# Interface substitutions in a minibinder against a DUF1990 domain

The starting design was a 93-residue minibinder that laid its β-strands against a DUF1990 domain-containing protein from Micrococcales.

Target sequence: MISTEPGATRWAPTDDSHRRSEVTGSVGRGHDDWERAAAGVLRWAVKTRSGFSVDDDSPVVAGRRTLVTARVAGITVVEPVEVVEVVERSDRVGFSYRTLPGHPVSGEEAFIVHRDGDEVLLTIRSLTRPAPQQPWRALHPVLRVAQRVARRRYLRALVSSRR

Starting binder: MRRRVLSSGIAAVILSWEHDGRLFRLQIVRAETDEGIEYFPAVAVYDRRTRRRQLYELIVDDDGASLEPLDDDAADRDRVLRELFRRLGLRPR

Predicted starting complex, target first:
Amino acid sequence: MISTEPGATRWAPTDDSHRRSEVTGSVGRGHDDWERAAAGVLRWAVKTRSGFSVDDDSPVVAGRRTLVTARVAGITVVEPVEVVEVVERSDRVGFSYRTLPGHPVSGEEAFIVHRDGDEVLLTIRSLTRPAPQQPWRALHPVLRVAQRVARRRYLRALVSSRR
Amino acid sequence: MRRRVLSSGIAAVILSWEHDGRLFRLQIVRAETDEGIEYFPAVAVYDRRTRRRQLYELIVDDDGASLEPLDDDAADRDRVLRELFRRLGLRPR
């Protein structure tokens, strides 16, 4: 069983069937940045500020199914997902979701806001593989490029625009 | 092992657009080969002025994108690669 383990500080997945990615970036410092990033991450802000939309941006709960819609290059891709785990602690707030049938990619992804002293960080973990059905499986190499670009945008999504 | 394509058709059209008098289409081809059924991304190009048609298999890996002609006319390969970079961000290999 695959897991991005959003509650775990260290992540060392043993699954060999998925491509693994873990990236971290700073999104701010101090209490106000923490409160804003932690609230935003639970409302899908990483996605919605990166060119995606969601059909329900209320705070995530485990088991909720959400349609994430990407608008890329003039096309609309609907990405059904299910929230797997939600973490809300004083220094770590985030969630993971898994892809559902119909999604162009198969796997799990987590968005995690956490603190290191005064610094507020966003960590993104993903485990992905090609969708099982054609024609999506054949498109996967192109989708990997798109995913790499998207992760760069995710890291900027919660950064304060005030400065 | 190189496969031979015996017949092919369009399984899906992903995106169509026009630029500089050319119609481009990113599509998925379903091909019957001597090694079985294969699906692969392809780029079809139609030049409105010359009425020429070209079809390329699109190959994308960690080093970038390249095109392999699927018919006899491959004169515009580099132009099509540049257009894929401009329109889709696919860096040429």
């Amino acid at each position: 069983m695959i897991s991005t383990e959003p509650g775990a500080t260290r992540w060392a997945p043993t699954d060999d069937s998925h491509r693994r990615s873990e990236v971290t970036g700073s999104v701010g410092r101090g209490h106000d940045d923490w409160e804003r990033a932690a609230a935003g991450v639970l409302r899908w802000a990483v996605k919605t500020r990166s060119g995606f939309s969601v059909d329900d941006d209320s705070p995530v709960v485990a088991g909720r199914r959400t349609l994430v819609t990407a608008r890329v290059a003039g096309i609309t891709v609907v990405e059904p997902v299910e929230v797997v785990e939600v973490v809300e602690r004083s220094d770590r707030v985030g969630f993971s979701y898994r892809t559902l049938p119909g999604h162009p990619v198969s796997g799990e992804e987590a968005f995690i806001v956490h603190r290191d002293g005064d610094e507020v960080l966003l960590t993104i973990r993903s485990l992905t593989r090609p969708a099982p059905q054609q024609p999506w499986r054949a498109l996967h190499p192109v989708l990997r490029v798109a995913q790499r670009v998207a992760r760069r945008r995710y890291l900027r999504a919660l950064v304060s625009s005030r400065r | 092992m190189r496969r031979r394509v015996l017949s092919s058709g369009i399984a899906a059209v992903i995106l169509s657009w026009e630029h500089d008098g050319r119609l481009f289409r990113l599509q998925i081809v379903r091909a019957e080969t001597d090694e079985g059924i294969e699906y692969f991304p392809a780029v079809a190009v139609y030049d409105r002025r010359t009425r020429r048609r070209q079809l390329y298999e699109l190959i994308v890996d960690d080093d970038g994108a390249s095109l392999e002609p699927l018919d006899d006319d491959a004169a515009d390969r580099d132009r099509v690669l540049r257009e894929l970079f401009r329109r889709l961000g696919l860096r040429p290999r």

All structures and binding changes described here were computed by structure prediction rather than measured.

Most of the interface lay along a helical stretch of the target. Binder Ala12, Ile14 and Ile28 covered target Pro135 and Leu139, and binder Tyr39 met the adjoining loop residue Gln134. Further along, binder Val60 rested on Pro141 and binder Leu90 on Val145. At a second patch, binder Leu15 lay against Ile75, while binder Arg87 leaned on Ala73 and hydrogen-bonded to its backbone. Binder Asp62 formed a salt bridge with target Arg19.

Each round altered the parent, meaning the best design up to that point.

## 1. p.Leu15Trp

Relative to the parent, p.Leu15Trp made the predicted interaction weaker. In the binder's first strand, leucine had rested on target Ile75. Tryptophan kept that contact and reached Val72 too, but the salt bridge between binder Asp62 and target Arg19 disappeared. The bulky ring may have disturbed the fit elsewhere, and the parent was retained.

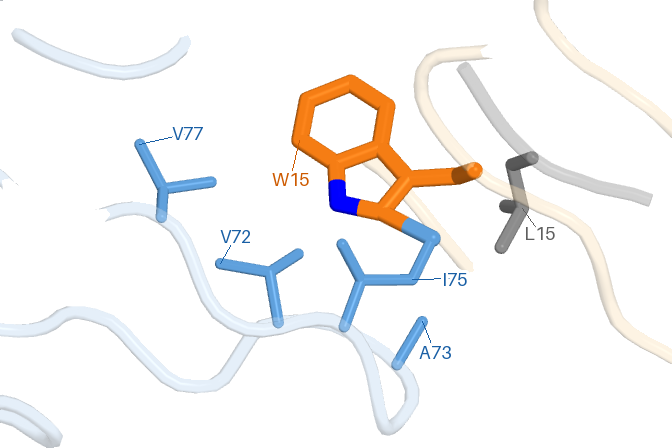
Binder p.Leu15Trp near target Val72, Ala73, Ile75 and Val77, with the old side chain gray, the new one orange and target residues blue. Dashes in these pictures mark polar contacts in a single prediction; the text counts only contacts that most of the models share.

## 2. p.Val60Leu

The takeaway for p.Val60Leu was that predicted binding deteriorated sharply. Valine, in the binder's fourth strand, had sat against target Pro141; with leucine, the binder could not be placed reliably. Valine is compact and branches close to the backbone, which suits a strand, so the longer leucine plausibly fitted this spot poorly. It was discarded.

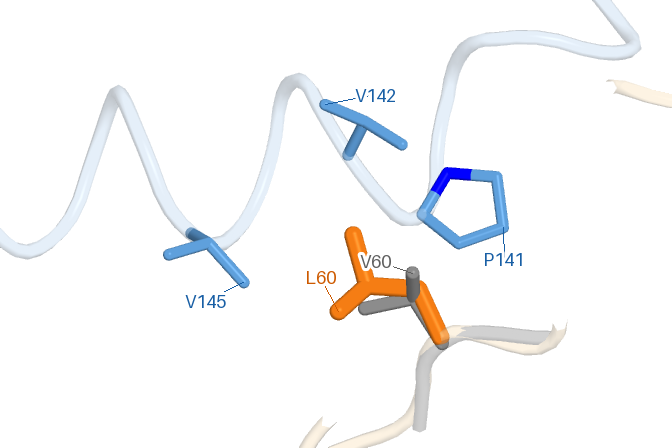
Binder p.Val60Leu, laid onto the parent's pose, beside target Pro141, Val142 and Val145.

## 3. p.Ala12Val + p.Val60Tyr

After p.Ala12Val + p.Val60Tyr, the binder was predicted to hold the target far more loosely than the parent did. No dependable arrangement emerged. Both substitutions enlarged strand residues that faced target prolines, Pro135 for binder Ala12 and Pro141 for binder Val60. Crowding was a likely cause, though this round could not separate the two. Neither was kept.

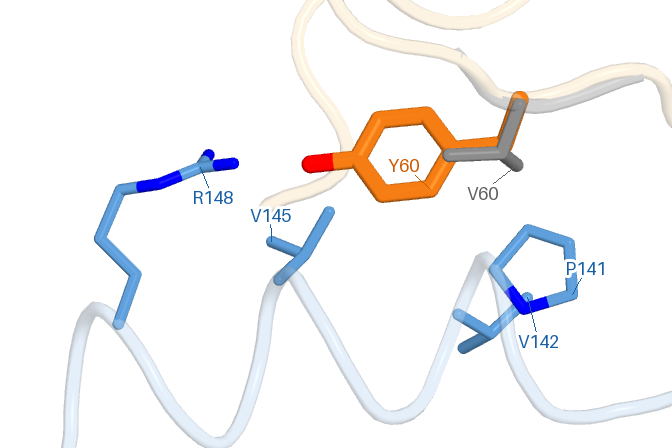
Binder p.Val60Tyr, overlaid on the parent's pose, with target Pro141, Val142, Val145 and Arg148.

## 4. p.Ile28Val

Modelling indicated that p.Ile28Val strengthened the interface. Valine preserved the second strand's contacts with target Pro135 and Leu139, and binder Pro41 now settled against target Ala138. Removing a single methyl group may have let the sheet sit more snugly on the helix while staying hydrophobic. This variant became the parent.

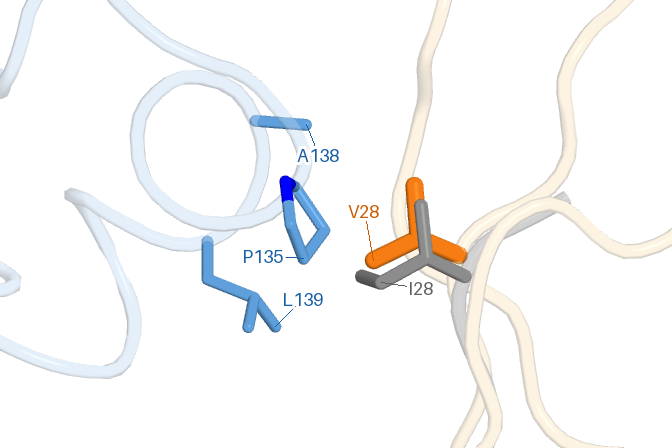
Binder p.Ile28Val with target Pro135, Ala138 and Leu139.

## 5. p.Ala12Glu + p.Leu58Gln + p.Asp62Pro + p.Leu88Met

Next came p.Ala12Glu + p.Leu58Gln + p.Asp62Pro + p.Leu88Met, which hurt predicted binding badly. The binder's position became uncertain. Glutamate brought charge to the nonpolar contact with target Pro135, and proline removed a loop carboxylate that by now paired with both target Arg19 and Arg144. Binder Leu58 and Leu88 had only grazed Val142 and Ala73, respectively. No single substitution could be blamed, and the set was dropped.

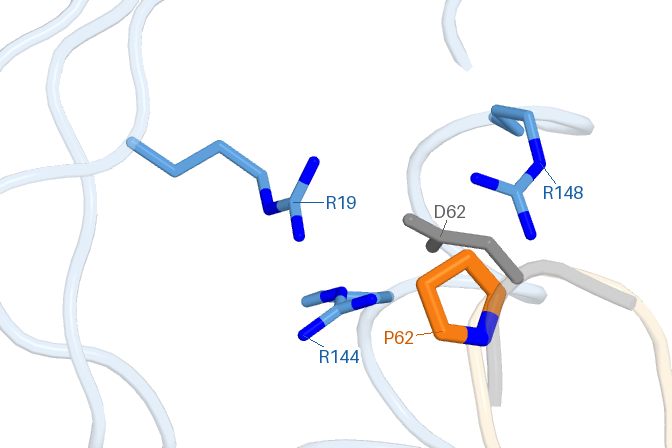
Binder p.Asp62Pro, placed on the parent's pose, near target Arg19, Arg144 and Arg148.

## 6. p.Arg25Glu + p.Leu88Met

Compared with the parent, p.Arg25Glu + p.Leu88Met made the predicted interaction stronger. Binder position 25, in the second strand, had no lasting target contact with either charge. In the binder's helix, Met88 brushed target Val142 where leucine had brushed Ala73.

Elsewhere, binder Leu15 gained target Val72 and binder Leu26 gained Leu139, while the Pro41 contact with Ala138 and the Arg87 hydrogen bond to Ala73 lapsed. These mixed changes did not single out a cause. Both substitutions were carried forward.

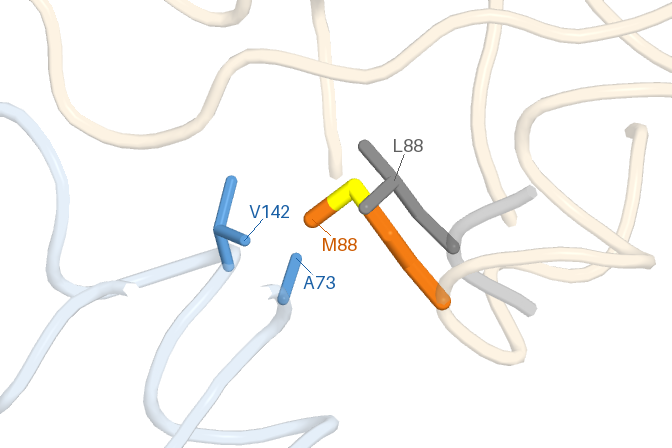
Binder p.Leu88Met with target Ala73 and Val142.

## 7. p.Met88Gln

For p.Met88Gln, the upshot was a steep fall in predicted binding. Methionine had made only glancing contact with target Val142, yet glutamine left no credible docked arrangement. Since leucine and methionine both supported an interface, this helix position probably needed a nonpolar side chain, perhaps partly for the binder's own packing. Met88 stayed.

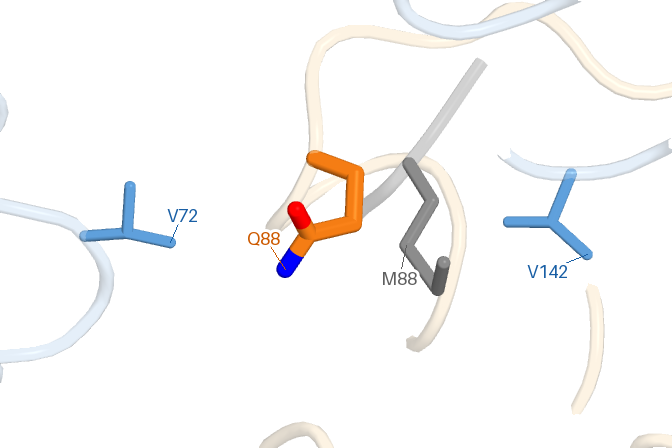
Binder p.Met88Gln near target Val72 and Val142.

## 8. p.Tyr39Phe + p.Leu58Val

With p.Tyr39Phe + p.Leu58Val, the binder's modelled grip was looser than the parent's. Phenylalanine in the third strand still met target Gln134, and valine in the fourth still skimmed Val142. However, the binder shifted, and its Leu26 lost target Leu139. Either the missing hydroxyl or the shorter side chain could have altered the seating. The pair was rejected.

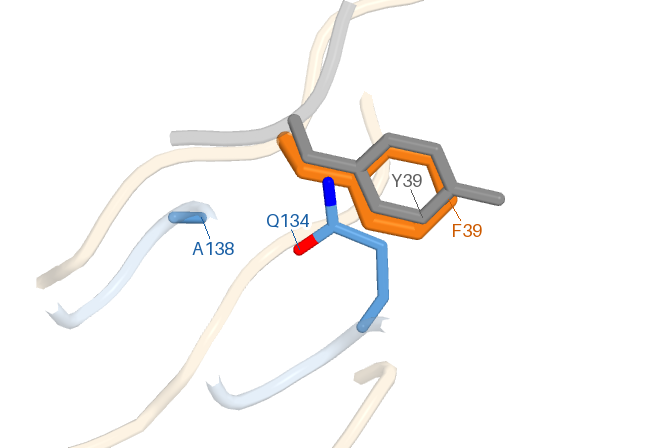
Binder p.Tyr39Phe with target Gln134 and Ala138.

## 9. p.Ala11Tyr

The model predicted that p.Ala11Tyr reinforced the interface. Alanine in the first strand had made no consistent contact, whereas tyrosine lay against target Gln134 and Pro135. Binder Pro41 also regained target Ala138. Aromatic rings pack well on proline, and this one probably covered surface that alanine could not reach. Tyr11 joined the parent.

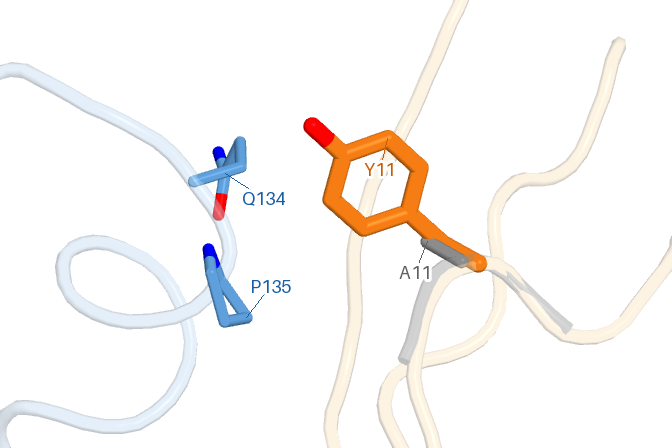
Binder p.Ala11Tyr beside target Gln134 and Pro135.

## 10. p.Ile14Val

This round tried p.Ile14Val, which harmed predicted binding. Isoleucine in the first strand had spanned target Pro135 and Leu139, but valine reached only Leu139. Binder Val28 picked up target Ala138, apparently without making up the loss. The same trim that had helped at position 28 seemed to remove useful packing here, so Ile14 remained.

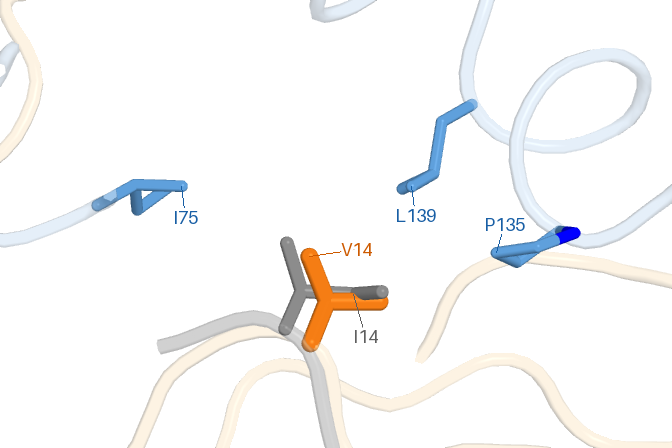
Binder p.Ile14Val with target Ile75, Pro135 and Leu139.

## 11. p.Tyr11Lys

Against the parent, p.Tyr11Lys made the predicted interaction much weaker. Tyrosine had covered target Gln134 and Pro135, whereas lysine scarcely reached Gln134 and left Pro135 altogether, although binder Val28 gained target Ala138. Lysine is long but flexible and charged, which suggested that the site rewarded a broad ring more than reach alone. Tyrosine was retained.

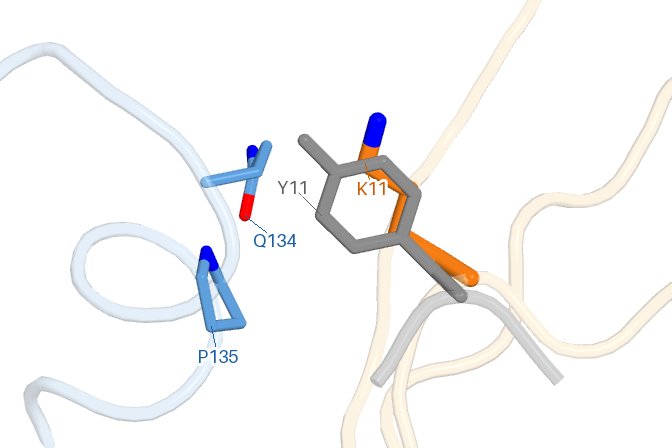
Binder p.Tyr11Lys beside target Gln134 and Pro135.

## 12. p.Val60Met

The result for p.Val60Met was that predicted binding declined. Methionine extended valine's contact with target Pro141 to Val142 and Val145. Binder Val28 and Leu90 also gained target Ala138 and Ala146, respectively, but binder Ala12 came away from Pro135. Flexible methionine may have been easier to accommodate than leucine while still unsettling the sheet. Despite the wider contact, Val60 stayed.

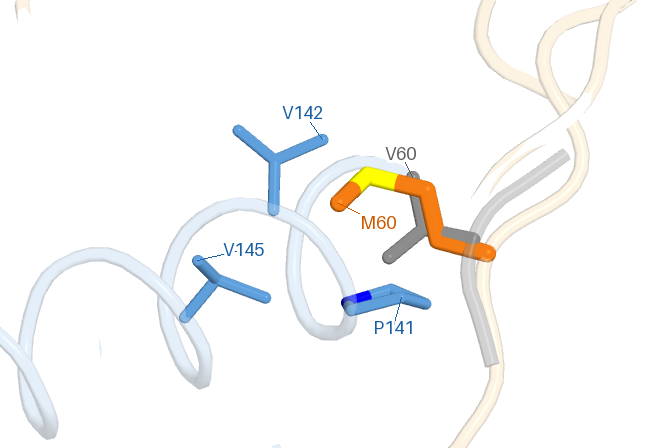
Binder p.Val60Met with target Pro141, Val142 and Val145.

## 13. p.Ala12Val

After p.Ala12Val, now on its own, the binder was expected to hold on less tightly than the parent. Both alanine and valine rested on target Pro135, so the contacts offered no clear explanation. A close approach with little spare room would fit this result and the earlier sets containing valine or glutamate here. Ala12 was kept.

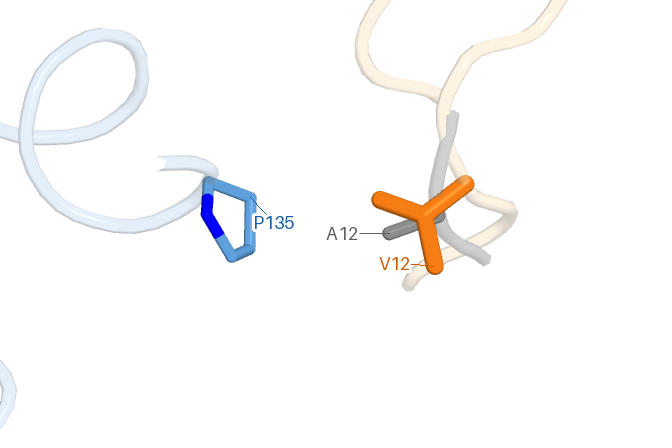
Binder p.Ala12Val against target Pro135.

## 14. p.Leu15Gly + p.Gln27Glu + p.Asp47Asn + p.Gly89Gln

According to the model, p.Leu15Gly + p.Gln27Glu + p.Asp47Asn + p.Gly89Gln strengthened the interface. Binder Leu15 had by then been lying on target Ala73 and Ile75, and glycine kept only a faint touch on Ile75. In a binder loop, Gly89 had grazed target Val145, while glutamine reached along the helix to pack against Val149. Strand positions 27 and 47 had no persistent target contact before or after.

The Val149 contact or reduced bulk at position 15 may have helped, but neither was tested alone. All four substitutions were adopted.

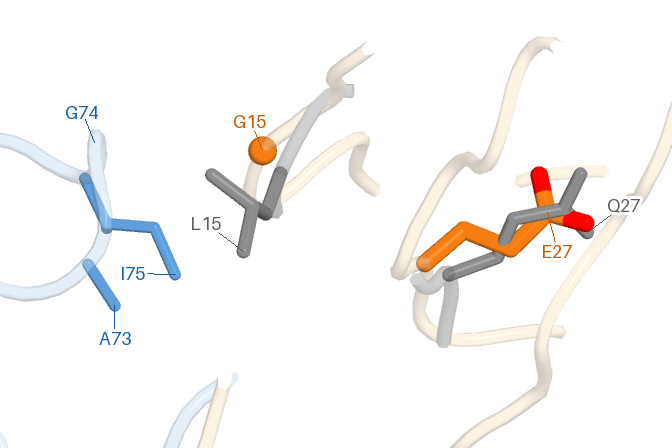
Binder p.Leu15Gly + p.Gln27Glu near target Ala73, Gly74 and Ile75.

## 15. p.Arg87Trp

The next substitution, p.Arg87Trp, damaged predicted binding severely. In the parent, this helix arginine packed against target Ala73 and once again hydrogen-bonded to its backbone. Tryptophan contacted Val72 and Ala73 without that bond, and the binder moved. Binder Met88 and Arg91 gained target Val142 and Val72, respectively, but binder Leu90 lost Val145. A slender hydrogen-bond donor seemed to suit this loop better than a rigid ring, and Arg87 stayed.

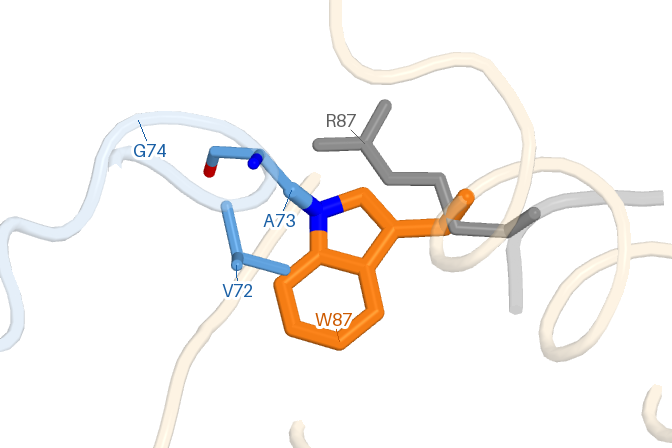
Binder p.Arg87Trp with target Val72, Ala73 and Gly74.

## 16. p.Tyr39Met + p.Phe40His + p.Asp62Leu + p.Arg87Ile

Relative to the parent, p.Tyr39Met + p.Phe40His + p.Asp62Leu + p.Arg87Ile made the predicted interaction far weaker. No trustworthy complex resulted. The set replaced the binder's ring against target Gln134 and altered its light touch on Ala138. It also removed the side chains that made the Arg144 salt bridge and the Ala73 hydrogen bond. Their separate effects were unresolved, and none was kept.

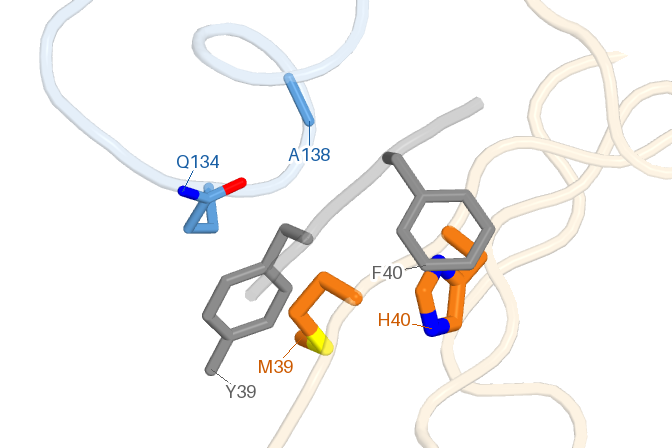
Binder p.Tyr39Met + p.Phe40His near target Gln134 and Ala138.

## The final design and the target's preferences

The best design came from round 14, with a confidently modelled interface and much better predicted binding than the start. It carried p.Ala11Tyr + p.Leu15Gly + p.Arg25Glu + p.Gln27Glu + p.Ile28Val + p.Asp47Asn + p.Leu88Met + p.Gly89Gln.

Final binder: MRRRVLSSGIYAVIGSWEHDGRLFELEVVRAETDEGIEYFPAVAVYNRRTRRRQLYELIVDDDGASLEPLDDDAADRDRVLRELFRRMQLRPR

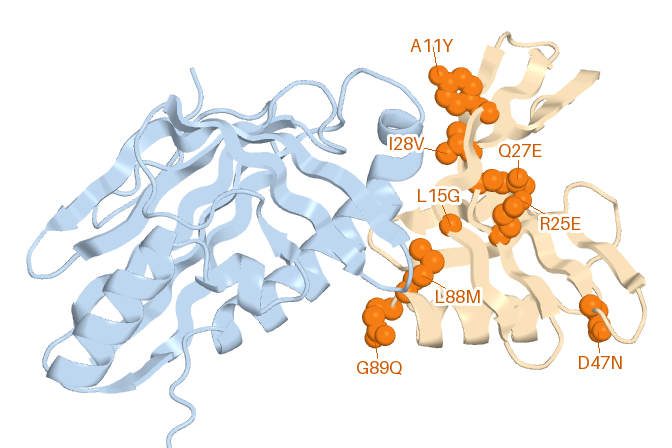
The final complex, with the target pale blue, the binder pale orange and side chains that differ from the start as orange spheres.

The predictions favored closely fitted, mostly nonpolar coverage of the target from Gln134 to Val149. Binder Tyr11 and Tyr39 supplied rings at Gln134, with Tyr11 also covering Pro135. Binder Ile14 spanned Pro135, Trp136 and Leu139, supported by Leu26 on Leu139 and Pro41 on Ala138. Compact side chains were preferred at binder Ala12 on Pro135, Val28 on Pro135 and Leu139, and Val60 on Pro141 and Val142. Binder Leu90 and Gln89 continued the packing onto Val145 and Val149.

The preferred design also kept an acid at binder position 62 for target Arg144, although that position was never changed alone, and an arginine at 87 for the Ala73 backbone. The predictions argued against enlarging binder positions 12 or 60, shortening Ile14, or placing tryptophan at 15 or 87, lysine at 11 or glutamine at 88. Overall, they favored a ring over Gln134 and Pro135, snug hydrophobic side chains along the target's helix, and polar partners for Arg144 and the Ala73 backbone.